# Nanobody recognition of a Penicillium RNase III domain-containing protein

The target was an RNase III domain-containing protein from Penicillium, possibly a single domain of it.

Target sequence: MVRQLSLSSEEEVALAQIAGYRFKNKKLLEIAIQSRGSNFLWQGNERLSVLGQTTLTMCIELIGCATGQYKVEMDASRKELASRERLIQLGRNLGLAKFIRLGNSCPGTVAPGQMLSAVQALIAAIYLDSSMDIQQIMHVLNHMGLISGTYDQVLRYVE

Starting nanobody, numbered sequentially along the chain: QVQLVESGGGLVQAGGSLRLACIASGRVSNIYLMAWFRQAPGKEREFVAAITWSGGSTYYGESVKGRFTISRDNAKNTVYLQMNRLKPEDTAVYFCAATVNFFVKLRDPENYDFWGQGTQVTVSS

The two are predicted to dock like this:
């Protein structure tokens, strides 16, 4: 039996609350929660996950610039805030496990790599759905607890 | 909400070694960086070393690189500074510091939120 790939209205509301963002195109959200090997896509959310890590890193580095960090501090912040272990733990703490679509033969437990990809893919999906709005994605990252900096800090830096 | 207590200071001959410890208590799960700073009489606080709490990445001031080693013991919420080949110019009060902020300049004492009371290290000729 192929797992249900579409989102219920209840699931959409729950994910919007987790992210602090309401999708305009829910197809992006549906892709973001698909693990590799699901029936919907051969690779599932893998392409989005690559973009999501880049998006997260860019936001961290924008804040680093805005707060006057030098290269060594920016490297340290990026390594810690965007680390595999931190993103997995955050995804579990946010309760994302119950939304992630696994393959038909998978157990009900989401593996660390599947959680990591889902967190990263969700970031990318929001970034794309918001039409690549940096302010929106930084707000989302702050809401989800991924970063502590704000878009206002970046604005003061460029003014 | 984070309290830091240093220990291990004392008097030592040039060329000797000391190991400082800094025990953290309170909301230690929020800590991003632990650091050691030192202050000699009449001088500003100087960065010595820092370590990330969860990742274990280490950073050193140029005057101590290769001689000092910062480490931590997660089970004891303790950060250590192993000081080898000590010189008279290492004489100072050594302070443990911590921050919960990921966006700091790690060598800048003004960027640290929590401080210990300091421990004296004296290196005689």

All structures and binding effects described here were predicted by computation, not measured at the bench.

## Trial 1: Phe103Trp

Phe103Trp, in CDR3, left predicted binding essentially unchanged. The phenylalanine had rested against target Ile60, Ile63, Thr67, Ser77 and Leu81, a largely nonpolar helical surface. Tryptophan gave up Ser77 but reached Gly64 and Ile147 and hydrogen-bonded to Ser148. The site apparently had room for a larger ring without rewarding it, and the starting design remained the parent.

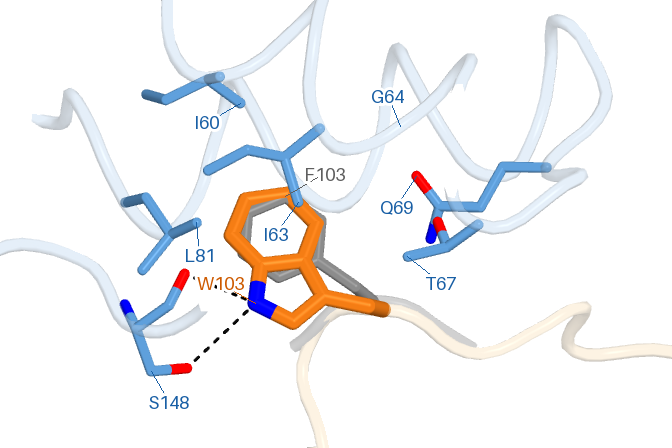
Phe103Trp near target Ile60, Ile63, Leu81 and Ser148, with the old side chain gray, the new one orange and target residues blue. Each close-up shows one of several predicted models, with close polar atoms joined by dashes; the discussion ignores those that don't recur across predictions.

## Trial 2: Phe103Gln

With Phe103Gln, predicted affinity fell sharply, and the complex could not be modelled reliably. A flexible, polar amide was probably a poor substitute for an aromatic ring against target Ile60, Ile63 and Leu81. Phe103 was retained.

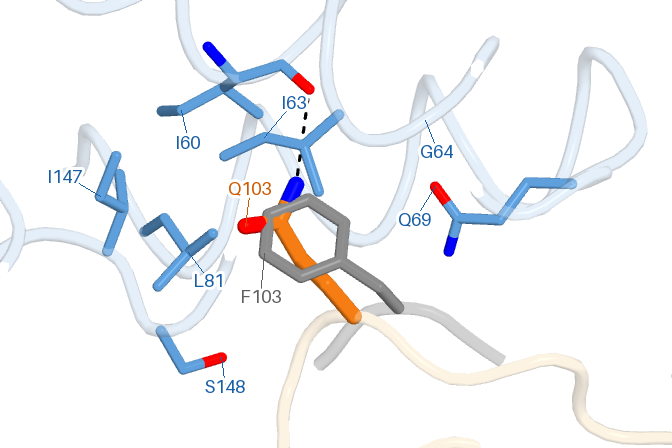
Phe103Gln with target Ile60, Ile63, Leu81 and Ile147.

## Trial 3: Tyr32Phe and Lys105Arg

Tyr32Phe in CDR1 and Lys105Arg in CDR3 together improved predicted binding. Phe32 lost the tyrosine's hydrogen bond to the backbone of target Ser77, lying instead against Ala76, Ser77 and Glu80. Lys105 had simply leaned on the target loop at Gly68 and Tyr70, whereas arginine, with its broad array of donors, hydrogen-bonded to the Gly68 backbone and to Tyr70. Neither mutation could be credited alone, and the pair became the parent.

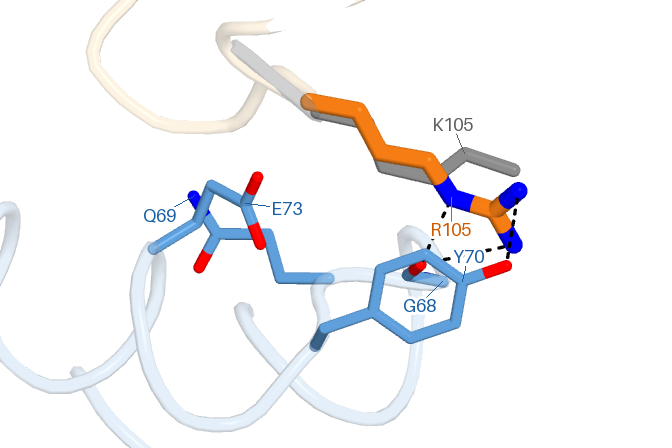
Lys105Arg beside target Gly68, Gln69 and Tyr70.

## Trial 4: Phe103Leu and Arg105Tyr

The CDR3 combination of Phe103Leu and Arg105Tyr was predicted to be severely damaging. No dependable binding geometry emerged. Leucine offered less surface to target Ile60, Ile63 and Leu81, while tyrosine may have been unable to reproduce arginine's bonds to Gly68 and Tyr70. Either could have been responsible, and both were discarded.

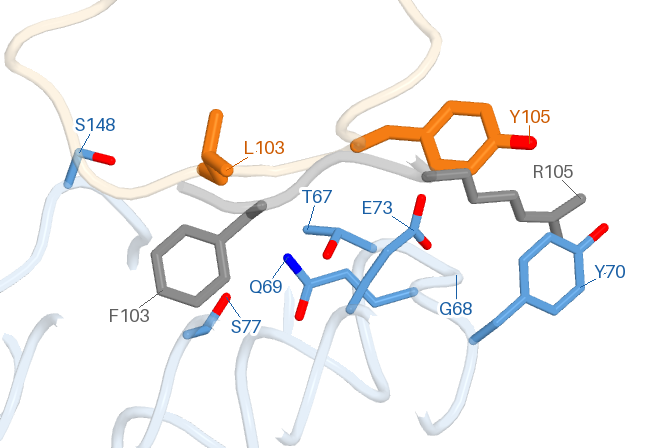
Phe103Leu and Arg105Tyr with target Thr67, Gly68, Tyr70 and Ser77.

## Trial 5: Ser54Asn

Computed binding went down with Ser54Asn in CDR2. Serine had hydrogen-bonded to target Glu80 through both its backbone and its hydroxyl, but asparagine kept only the backbone bond. Binder Arg105 also lost its bond to target Tyr70. The short hydroxyl seemed better placed for the carboxylate than the longer amide, so serine stayed.

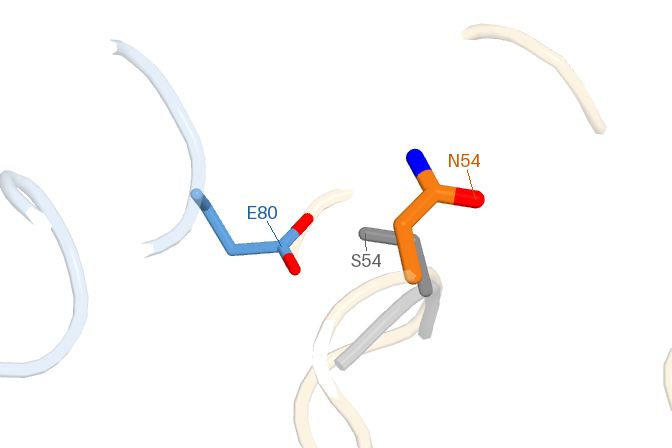
Ser54Asn next to target Glu80.

## Trial 6: Tyr59Leu

Tyr59Leu, also in CDR2, was predicted to be tolerated. Leucine covered target Val72 as tyrosine had, suggesting that this contact needed nonpolar surface more than a ring or hydroxyl. With no gain, the parent was kept.

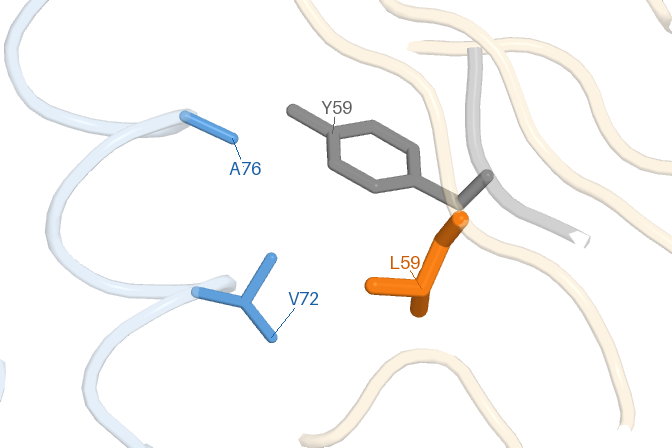
Tyr59Leu with target Val72 and Ala76.

## Trial 7: Gly55Asn and Phe103Tyr

Pairing Gly55Asn in CDR2 with Phe103Tyr in CDR3 greatly reduced predicted binding and left the nanobody's placement uncertain. The Gly55 backbone had bonded to target Glu80, an arrangement that a side chain might disturb. Tyrosine may also have pushed a hydroxyl into the nonpolar surface around target Ile60 and Leu81. The effects could not be separated, and neither mutation was kept.

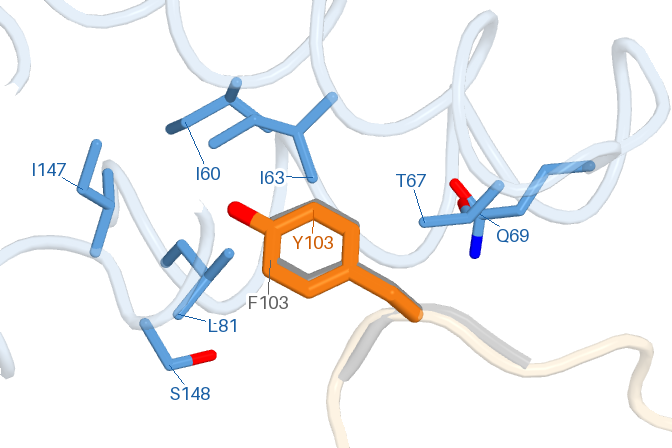
Phe103Tyr with target Ile60, Ile63, Leu81 and Ile147.

## Trial 8: Val104Asn and Leu106Tyr

Val104Asn and Leu106Tyr, both in CDR3, were together predicted to weaken binding drastically. The parent's backbone had bonded to target Gln69 at Val104 and to Glu73 at Leu106, whose side chain also touched Glu73. The variant gave no trustworthy complex to compare. More polar side chains may have unsettled this stretch of the loop, and the pair was dropped.

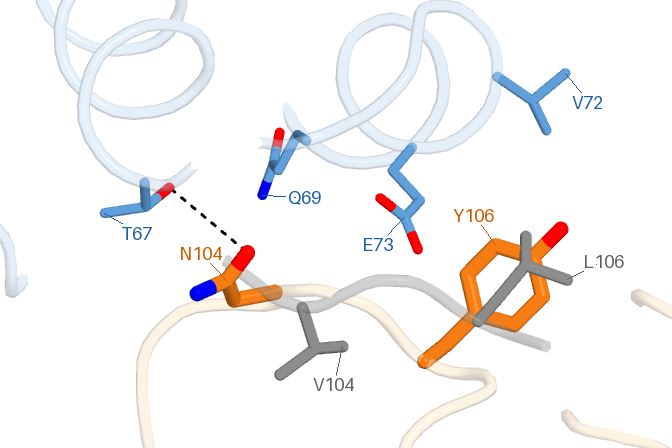
Val104Asn and Leu106Tyr near target Gln69, Val72 and Glu73.

## Trial 9: Thr52Ser

Predicted affinity fell with Thr52Ser in CDR2. Both residues touched target Glu80 and hydrogen-bonded to it, so the contacts did not explain the loss. Threonine, whose methyl group may have steadied the loop, was retained.

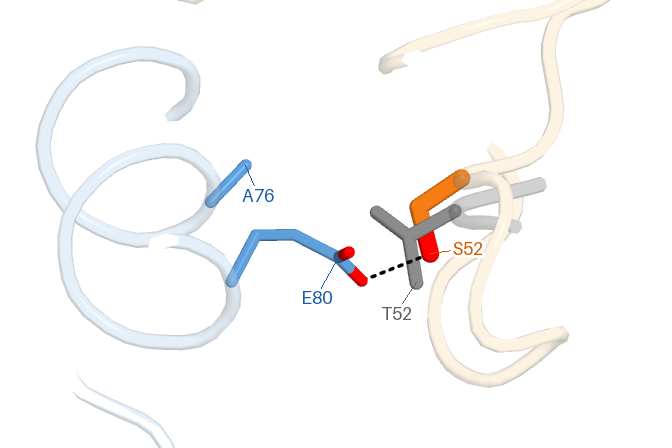
Thr52Ser with target Ala76 and Glu80.

## Trial 10: Phe102Val and Leu106Phe

Phe102Val and Leu106Phe in CDR3 were jointly predicted to be advantageous. Val102 kept the backbone bond to target Ser77 and the packing against Glu80 and Leu81, and it settled against Ser77, though the bond to Gln69 was lost. Phe106 preserved leucine's interactions with target Glu73 and extended to Val72.

Binder Phe103 and Arg105 gained contact with target Ser77 and Gly68, respectively, while binder Phe32 left Ser77 and Thr52 left Glu80. Moving bulk along CDR3 may have seated the loop better. The double mutant became the parent.

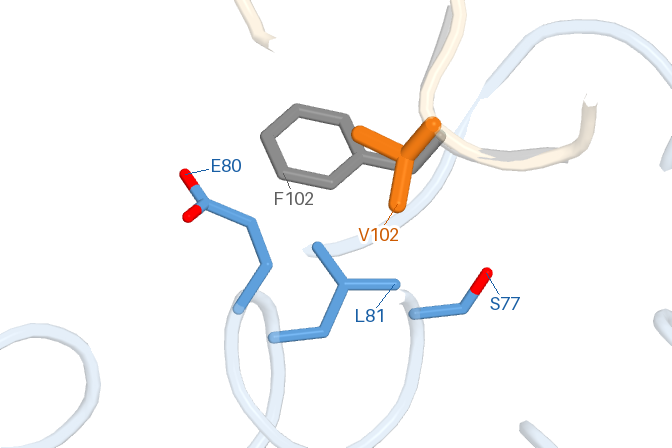
Phe102Val against target Ser77, Glu80 and Leu81.

## Trial 11: Val104Leu

Val104Leu sent computed binding steeply down, with no convincing placement on the target. Val104 had engaged target Gln69 only through its backbone, so its side chain may have mattered indirectly, with branching at the beta carbon helping to shape CDR3. Valine stayed.

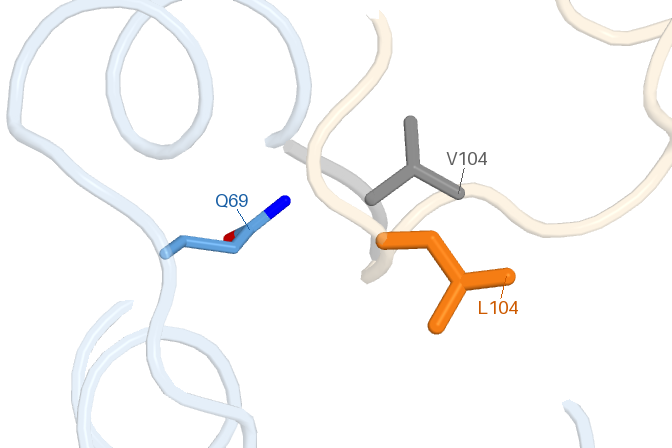
Val104Leu near target Gln69.

## Trial 12: Phe106Met

Predicted binding was much reduced by Phe106Met. Methionine maintained the backbone bond and packing at target Glu73 but did not reach Val72, and a bond gained between binder Arg105 and target Tyr70 did not compensate. The earlier leucine had also missed Val72, so methionine's flexibility may have added to the cost. Phe106 was kept.

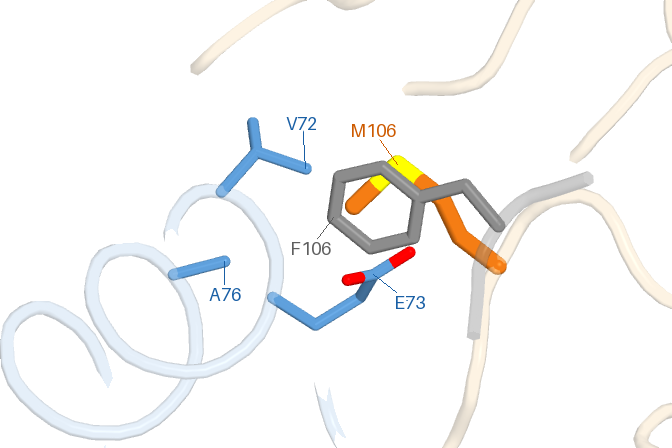
Phe106Met with target Val72, Glu73 and Ala76.

## Trial 13: Arg105Pro and Phe106Leu

Arg105Pro with Phe106Leu was predicted to be highly damaging, and the bound arrangement could not be established. Proline lacked the side-chain donors that had engaged the target Gly68 backbone and could have distorted CDR3, while leucine removed the ring that had reached Val72. The parent was left as it was.

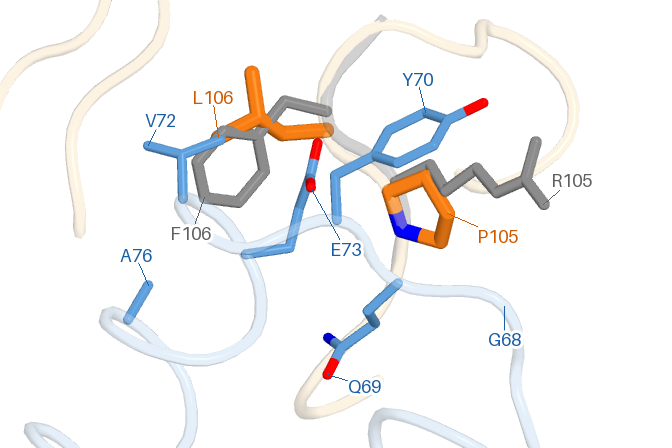
Arg105Pro and Phe106Leu, laid onto the parent's pose, near target Gly68, Tyr70, Val72 and Glu73.

## Trial 14: Phe32Tyr

Phe32Tyr, which restored the original CDR1 residue, was predicted to strengthen binding. Tyrosine still lay against target Glu80 but lost Ala76 and did not recover its earlier bond to Ser77. Elsewhere, the backbone of binder Val102 gained a bond to target Gln69, so the benefit may have been indirect. The result also hinted that Arg105 had supplied the gain in trial 3. This variant became the parent.

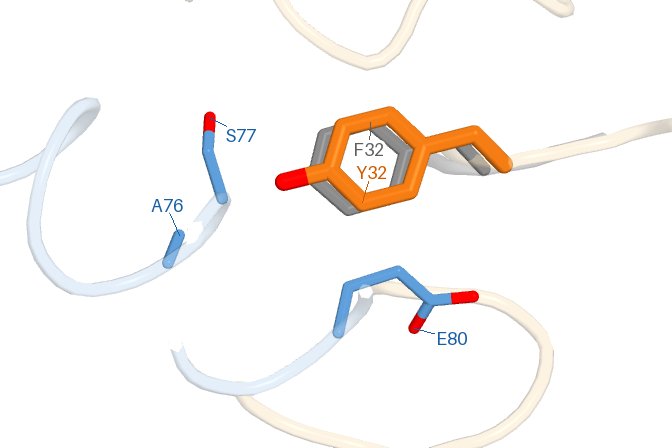
Phe32Tyr with target Ala76, Ser77 and Glu80.

## Trial 15: Gly55Asn and Thr58Ala

The CDR2 mutations Gly55Asn and Thr58Ala left predicted affinity about level and were not adopted. Neither position made a persistent target contact before or after, although binder Phe103 lost contact with target Ile147. This tolerance cast suspicion on Tyr103 in trial 7, but in that earlier parent Gly55 had still been bonded to the target.

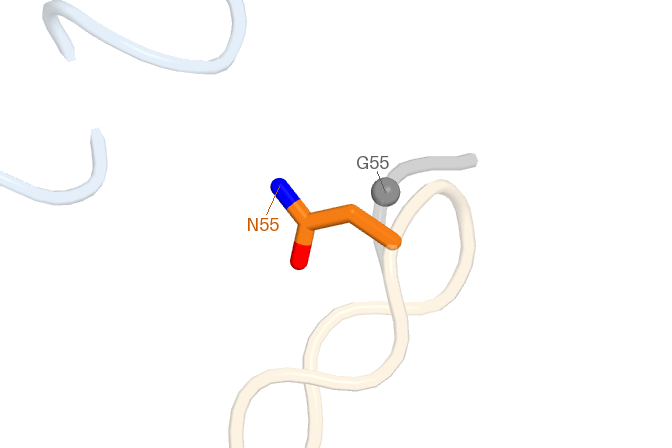
Gly55Asn, with no target residue close enough to be drawn.

## Trial 16: Val104Ile

Computed binding held steady with Val104Ile. The backbone bond to target Gln69 survived, consistent with beta-branched isoleucine supporting the same loop shape as valine. The parent was not replaced.

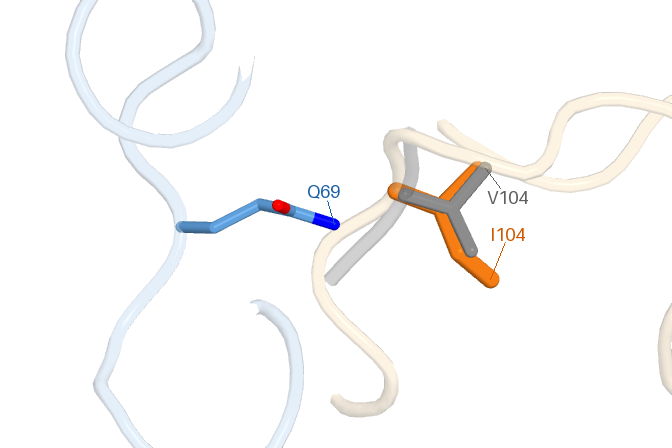
Val104Ile near target Gln69.

## Trial 17: Val104Leu

Val104Leu, now in the Tyr32 parent, was predicted to weaken binding, though less severely than in trial 11. Leucine kept the backbone bond to target Gln69, but binder Phe106 lost its backbone bond to Glu73. Since isoleucine is the same size, the position of the branch probably mattered more than bulk. Valine was retained.

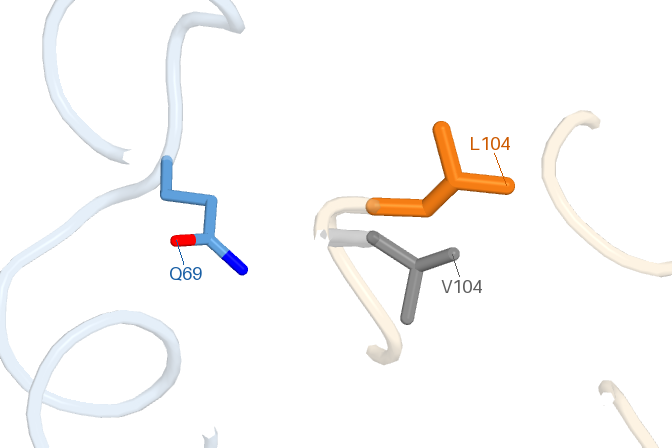
Val104Leu beside target Gln69.

## The resulting design

The best design was the parent from trial 14, which differed from the start by Phe102Val, Lys105Arg and Leu106Phe. Its predicted binding was greatly improved, although the modelled interface was only moderately certain.

Final sequence: QVQLVESGGGLVQAGGSLRLACIASGRVSNIYLMAWFRQAPGKEREFVAAITWSGGSTYYGESVKGRFTISRDNAKNTVYLQMNRLKPEDTAVYFCAATVNVFVRFRDPENYDFWGQGTQVTVSS

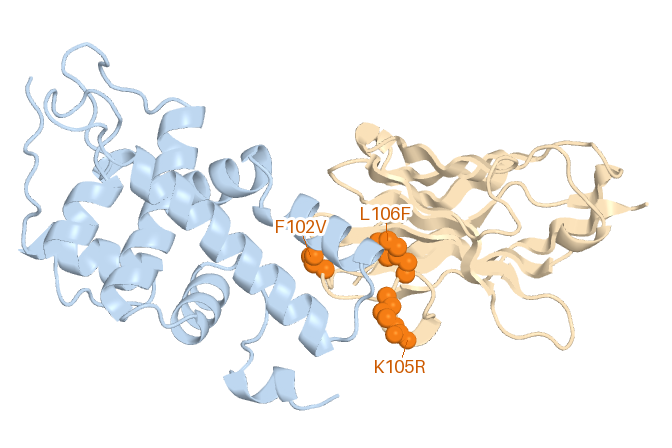
The whole final complex, with the target pale blue, the binder pale orange and side chains that differ from the start as orange spheres.

## What this target wanted from a binder

The predictions favored an interface carried by CDR3 positions 102 to 106. Position 103 called for phenylalanine or tryptophan against the nonpolar surface of target Ile60, Ile63, Leu81 and Ile147, and arginine at 105 suited the Gly68 to Tyr70 loop. Beta-branched valine or isoleucine was preferred at 104. Valine at 102 and phenylalanine at 106 were favored as a pair, although the latter's contact with target Val72 was absent from the final model. Backbone bonds tied this segment to target Gln69, Glu73 and Ser77.

Outside CDR3, the predictions favored Tyr32 and the Ser54 hydroxyl at target Glu80, threonine over serine at 52, and either tyrosine or leucine at 59 over target Val72. Binder Ser57, never varied, hydrogen-bonded to target Lys79.

They argued against glutamine at 103, leucine at 104, methionine at 106 and asparagine at 54. Leucine or tyrosine at 103, asparagine at 104, tyrosine or proline at 105 and tyrosine at 106 were also suspect, though each was tested only alongside another mutation.